User: How can a small helical binder grip a surface that is rich in carboxylates, built largely from loops, and broken only here and there by nonpolar side chains? Water already serves such a surface well. The site is on a cupin domain-containing protein from Actinomycetota, and the minibinder has 64 residues.

Target sequence: MNVDDVIEMLGLEPLPQEGGMWTQTWRDERSSAIYFVMRPGDFSALHRLPGPELWHHYAGAAVEMLLLAPDGTVSRPVLGDDLARGQRPMVAVPAGVWMAATTTGDWSLTGATLAPAYQDDDLDMGDPDELTEAYPEAAADIARFTRGPA

Starting binder: MEYTEKQVRNVTNYMKYFRYQMAAEGIDDLAGIDFDELTVEEQLEIARKYDPELAEFLEKILRR

Advisor: A binder has to replace the water it displaces with suitable partners of its own. Every structure and every change in binding discussed here is computed, not measured. The starting binder has no reliable placement on the target. Mutations are always in the binder, and each mutant is compared with the parent sequence, meaning the best design up to that point.

User: What does Asn10Trp + Tyr14Lys do?

Advisor: Predicted affinity is lower. Helix 1 trades a small amide for a bulky indole, and an aromatic ring for a flexible cation. Neither version settles convincingly on the target, so contacts cannot explain the difference.

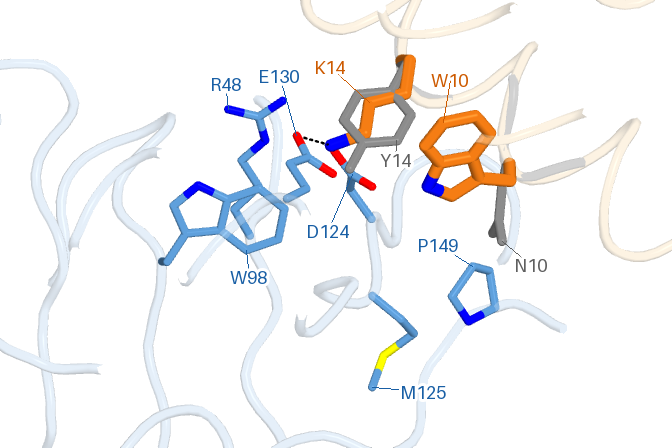
Asn10Trp and Tyr14Lys near target Trp98, Asp124 and Met125, with the old binder laid onto the new pose, old side chains gray, new ones orange and target residues blue. Throughout, dashed lines are the polar contacts of just the one model drawn; the text follows the consensus of the predictions, so the two can differ.

User: And Lys6Ile + Lys16Ser?

Advisor: This mutant also has lower predicted affinity. Its placement remains uncertain, though taking positive charges off helix 1 plausibly reduces attraction to an acidic site.

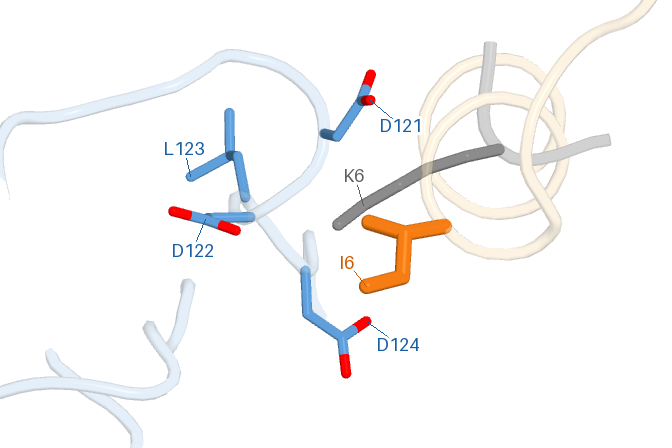
Lys6Ile beside target Asp121, Asp122, Leu123 and Asp124.

User: How about Lys6Tyr + Asn13Lys?

Advisor: Predicted affinity is lower, so the starting binder remains the parent sequence. Helix 1 gains a ring and its positive charge moves farther along, but there is no dependable pose to interpret.

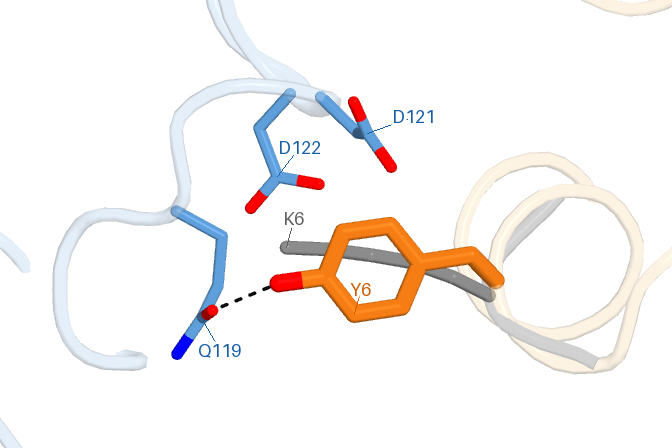
Lys6Tyr near target Gln119, Asp121 and Asp122, with the old binder laid onto the new pose.

User: What happens with Asn10Gln + Gln21Tyr + Arg64Thr?

Advisor: Predicted affinity is much higher, and a defined pose emerges. On helix 1, Gln10 hydrogen-bonds to target Gln17 and rests against target Met125, while Tyr21 lies against target Arg147. Thr64, at the binder's tail, just grazes target Pro16. Glutamine reaches farther than asparagine, and tyrosine offers arginine a broad face, so either could help, but their effects cannot be separated. All three mutations enter the parent sequence.

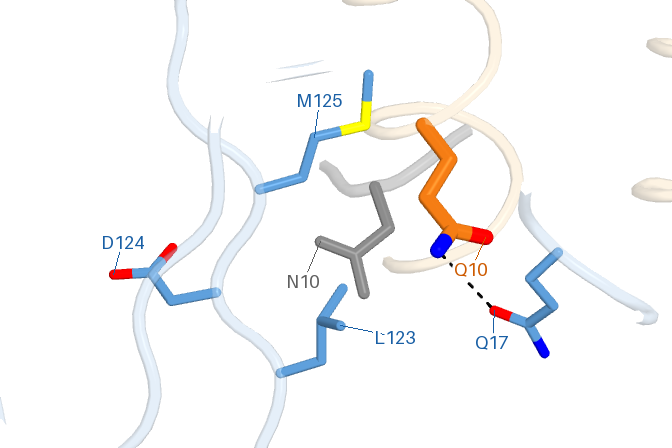
Asn10Gln with target Gln17, Leu123, Asp124 and Met125.

User: What about Val8Ala + Glu53Arg?

Advisor: The pair gives higher predicted affinity and is carried forward. Position 8, in helix 1, has no lasting contact with the target before or after. In helix 3, Glu53 forms a salt bridge with target Arg147. Arg53 instead puts a like charge near it, but hydrogen-bonds to the backbone of target Gly41 and leans on target Phe43.

Elsewhere, binder Tyr14 also meets that phenylalanine, and Thr64 settles against target Pro16 as binder Lys60 leaves it. The new contacts may outweigh the lost salt bridge, although an indirect effect of Ala8 is possible.

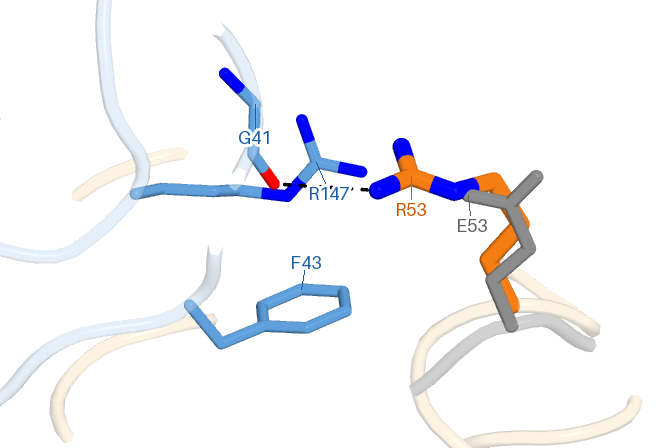
Glu53Arg with target Gly41, Phe43 and Arg147.

User: How does Lys6Asn + Tyr21Glu + Lys60Asn fare?

Advisor: Its predicted affinity is far lower, and the binder loses its defined placement. In the parent sequence, Lys6 and helix 3's Lys60 hydrogen-bond to the target backbone at Asp120 and Leu15 respectively, and Tyr21 covers target Arg147. Shorter asparagines may not span those gaps. Glu21 could in principle pair with the arginine, but it removes the ring and adds negative charge near an acidic surface.

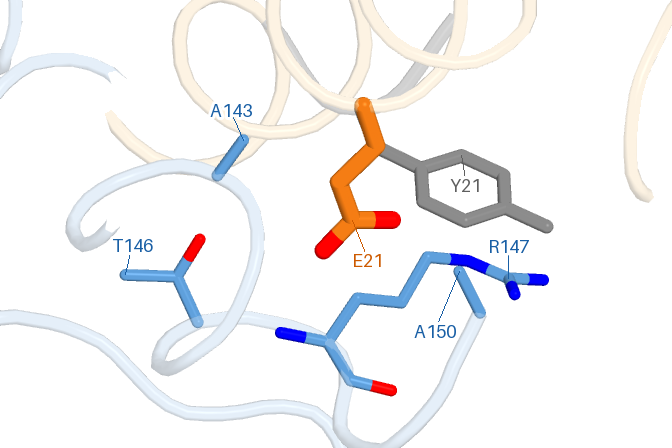
Tyr21Glu near target Thr146, Arg147 and Ala150, with the mutant laid onto the parent's pose.

User: And Lys6Glu + Tyr20Glu + Thr64Arg?

Advisor: Predicted affinity is much lower, with no trustworthy pose. The parent's Tyr20, on helix 1, fits against target Pro128, Asp129, Thr132 and Ala143 and makes hydrogen bonds there. Its Lys6 bonds to the backbone of target Asp120, and Thr64 touches target Pro16. Both new glutamates would face aspartates, so repulsion is a reasonable inference.

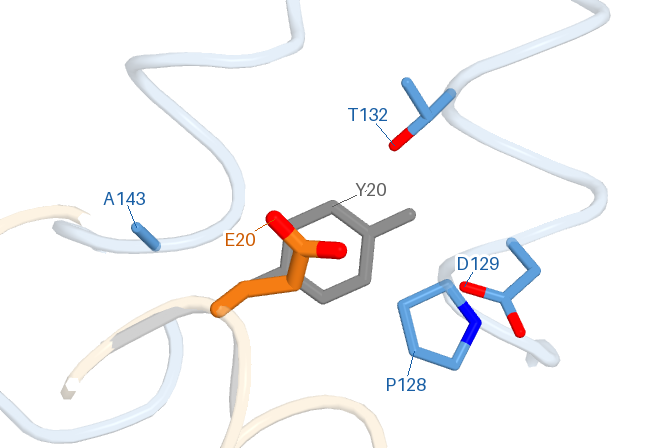
Tyr20Glu near target Pro128, Asp129, Thr132 and Ala143, with the mutant superimposed on the parent's pose.

User: What comes of Phe18Gln + Leu54Gln?

Advisor: A much lower predicted affinity, and an unresolved placement. In the parent sequence, Phe18 on helix 1 only brushes target Arg147, while Leu54 on helix 3 sits against target Phe43. Polar amides may weaken that greasy contact or the packing between the binder's own helices.

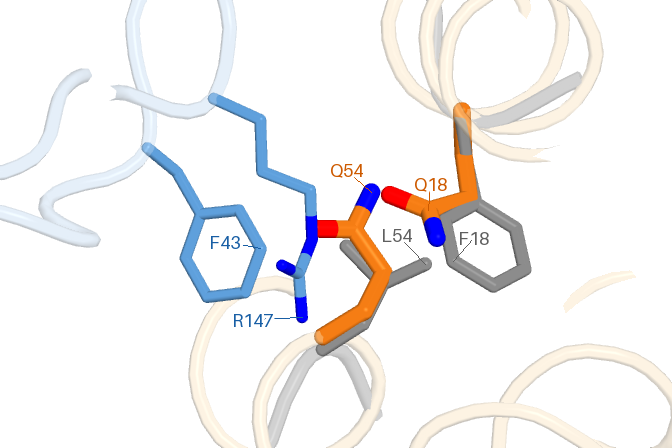
Phe18Gln and Leu54Gln near target Phe43 and Arg147, with the mutant laid onto the parent's pose.

User: What does Lys16Tyr + Thr64Leu do?

Advisor: Predicted affinity is far lower, and the binder docks differently. The parent's Lys16, on helix 1, runs along target Asp127 and Pro128 and forms salt bridges with Asp127 and Asp129, while its Thr64 meets target Pro16. Neither replacement keeps a steady contact. Neutral tyrosine cannot make those salt bridges, which may help hold the helix in position.

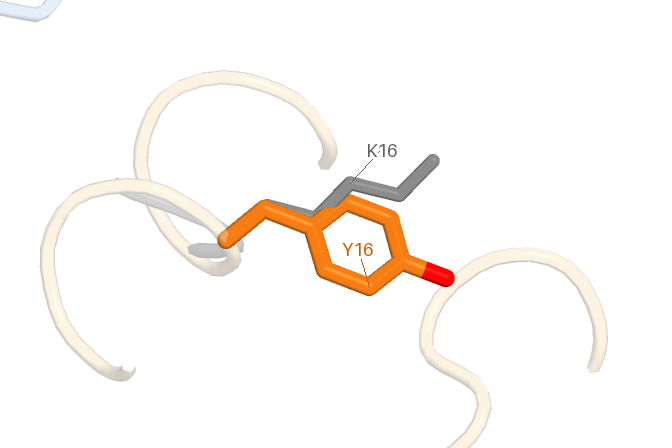
Lys16Tyr, with the old binder laid onto the new pose and no target residue near enough to draw.

User: And Lys16His + Tyr17Gln + Arg19Lys?

Advisor: Here too predicted affinity is much lower, and no clear pose survives. These helix 1 positions all engage the target in the parent sequence. Lys16 pairs with target Asp127 and Asp129, and Arg19 with Asp129. Tyr17 nestles among target Ala45, Leu46, Pro128, Ile142 and Thr146, hydrogen-bonding to the backbone of Leu46 and Gly126. Histidine is mostly uncharged and glutamine lacks a ring, so charge pairing and shape may both suffer, even though Lys19 stays positive.

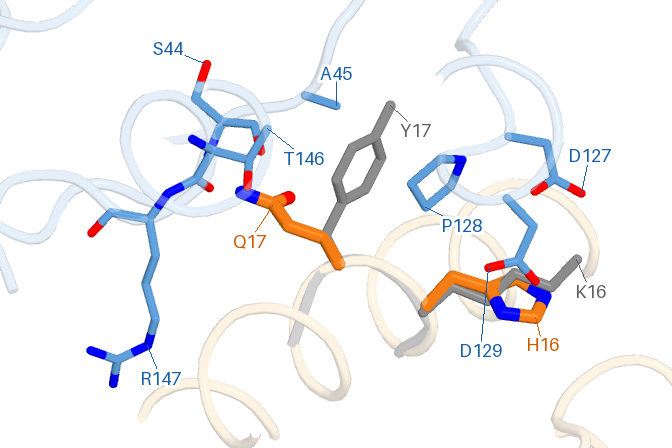
Lys16His and Tyr17Gln near target Ala45, Asp127, Pro128 and Asp129, with the mutant placed on the parent's pose.

User: How about Asn13Thr + Phe57Ala?

Advisor: The mutant's predicted affinity is far lower. On helix 1, Asn13 touches target Met125 and Asp127, whereas Thr13 keeps only Met125. On helix 3, Phe57 presses against target Glu18 and Phe43, whereas Ala57 merely skims target Pro16. Binder Gln10 also loses its hydrogen bond to target Gln17.

Binder Tyr14 gains contact with target Glu18, and binder Asp36 is no longer close to target Asp127, but these apparently do not compensate. Losing the large ring is a plausible cause, though it is not tested alone.

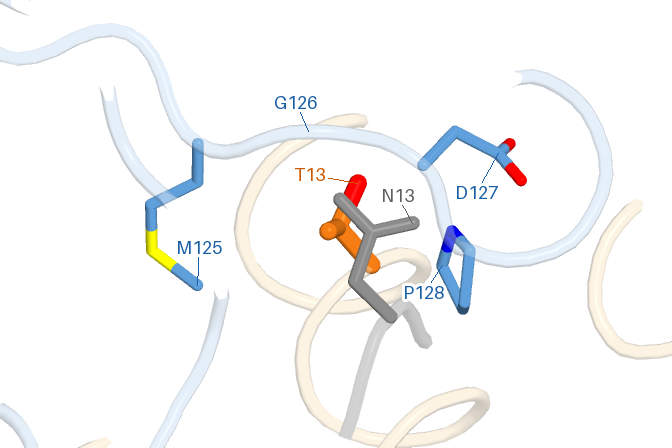
Asn13Thr with target Met125, Gly126, Asp127 and Pro128.

User: What happens with Asn13Val + Tyr20Arg?

Advisor: Predicted affinity is much higher, and this becomes the parent sequence. Val13 keeps the asparagine's contacts with target Met125 and Asp127 and adds Gly126. Arg20 gives up the tyrosine's hydrogen bonds to target Pro128, Asp129 and Thr132, and lies along Pro128, Thr146 and Arg147.

The pose shifts too. Binder Lys6 moves from the target backbone at Asp120 to that at Asp121 and Leu123. Binder Gln10 switches its hydrogen bond from target Gln17 to Asp124, and binder Tyr14 loses its bond to the Gln17 backbone. Compact, nonpolar valine may let the helix fit this loop better, while arginine may suit the site's overall charge even without a salt bridge. Neither can be credited alone.

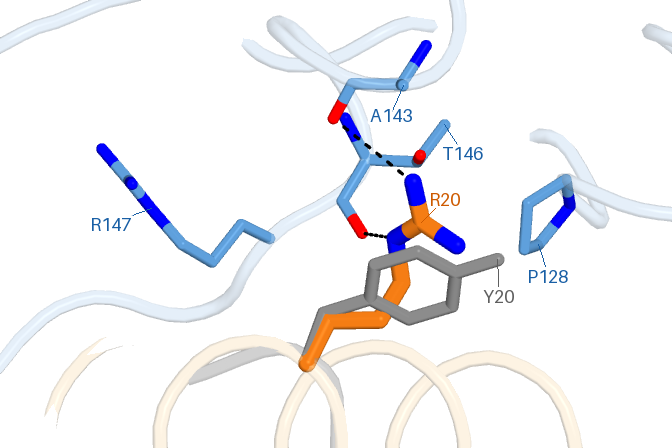
Tyr20Arg near target Pro128, Ala143, Thr146 and Arg147, with the old binder laid onto the new pose.

User: What about Tyr17Arg + Phe57Ile + Thr64Arg?

Advisor: Predicted affinity is far lower, and the placement becomes unreliable. The parent's Tyr17 sits among target Met125, Gly126, Pro128, Thr146 and Arg147, still bonding to the backbone of Leu46 and Gly126. Its Phe57 now covers target Pro16 and Gln17, and its Thr64 meets target Asp120 and Asp121. Extra positive charge does not seem to make up for losing fitted aromatic rings.

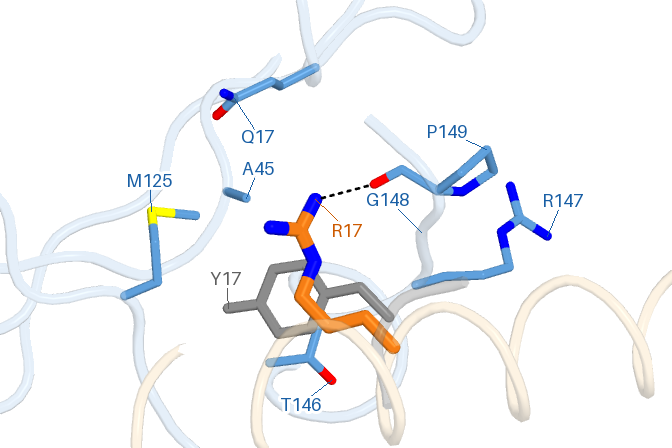
Tyr17Arg with target Met125, Thr146, Arg147 and Gly148.

User: And Val13Tyr + Thr64Tyr?

Advisor: This pair has much lower predicted affinity and no convincing pose. Val13 lies close against the target from Met125 to Asp127, where a tyrosine may not fit. The other new ring could also disturb the tail's contact with target Asp120 and Asp121.

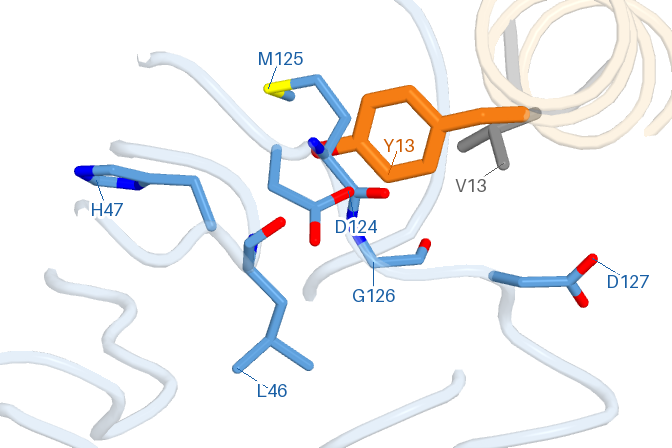
Val13Tyr near target Leu46, Met125, Gly126 and Asp127, with the mutant laid onto the parent's pose.

User: How does Arg20Lys + Leu54Arg fare?

Advisor: Predicted affinity is far lower, with the docking left uncertain. Lysine retains the charge of Arg20 but offers a narrower surface to target Pro128, Thr146 and Arg147. Leu54, which rests on target Gln17 in the parent sequence, becomes long and charged, possibly upsetting helix 3. Either mutation could be responsible.

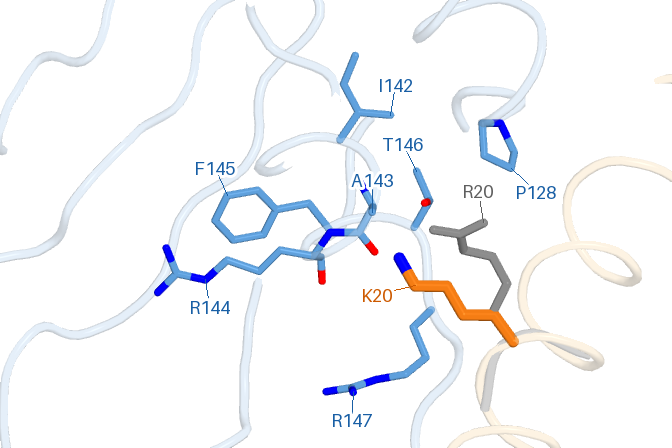
Arg20Lys near target Pro128, Thr146 and Arg147, with the mutant superimposed on the parent's pose.

User: What does Val13His + Arg20Pro do?

Advisor: It leaves predicted affinity much lower, without a settled pose. Histidine puts a larger, polar ring where valine fits against target Met125 and Gly126. Proline cannot reproduce arginine's reach to target Thr146 and Arg147, and, lacking a backbone amide hydrogen, may bend helix 1.

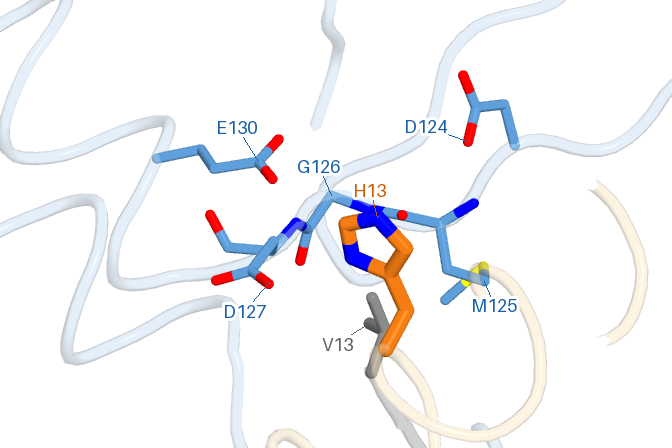
Val13His near target Asp124, Met125, Gly126 and Asp127, with the mutant laid onto the parent's pose.

User: Which design comes out best, and what does this target want?

Advisor: The best carries Val8Ala + Asn10Gln + Asn13Val + Tyr20Arg + Gln21Tyr + Glu53Arg + Arg64Thr. Its predicted affinity is much higher than the starting binder's, and its interface is modelled with confidence.

Final binder: MEYTEKQARQVTVYMKYFRRYMAAEGIDDLAGIDFDELTVEEQLEIARKYDPRLAEFLEKILRT

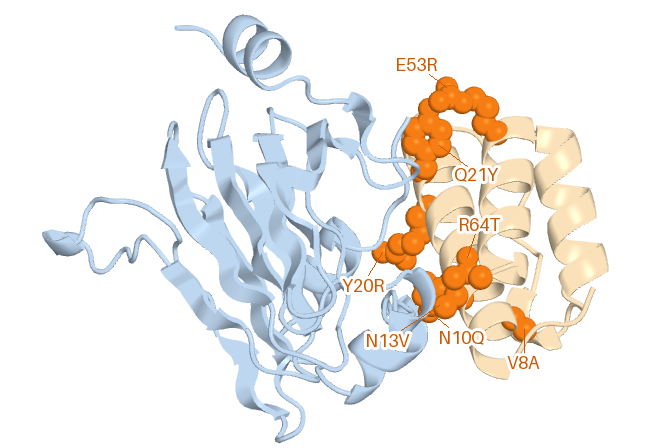
The whole final complex, with the target pale blue, the binder pale orange and side chains that differ from the start as orange spheres.

The predictions favor an interface carried by helix 1, although the mutations come in groups, so each preference is an inference. For polar contacts, they favor Lys6 donating hydrogen bonds to the target backbone, Gln10 reaching target Asp124 and Met125, and Lys16 pairing with target Asp127 and Asp129.

For shape, they favor a compact nonpolar residue at binder position 13 and a tyrosine at 17 that both packs and hydrogen-bonds. Alongside these, Tyr14 rests on target Met125, the long Arg20 side chain follows target Pro128, Thr146 and Arg147, and the Tyr21 ring covers target Gly148 to Ala150. Hydrophobic Leu54 and Phe57 add support around target Pro16 and Gln17, and small Thr64 meets target Asp120 and Asp121.

The predictions disfavor mutants that remove the lysines at 6 or 16, add glutamates to the contact face of helix 1, put bulky residues at 13, introduce proline into that helix, or give up the rings at 17 and 57 or the leucine at 54.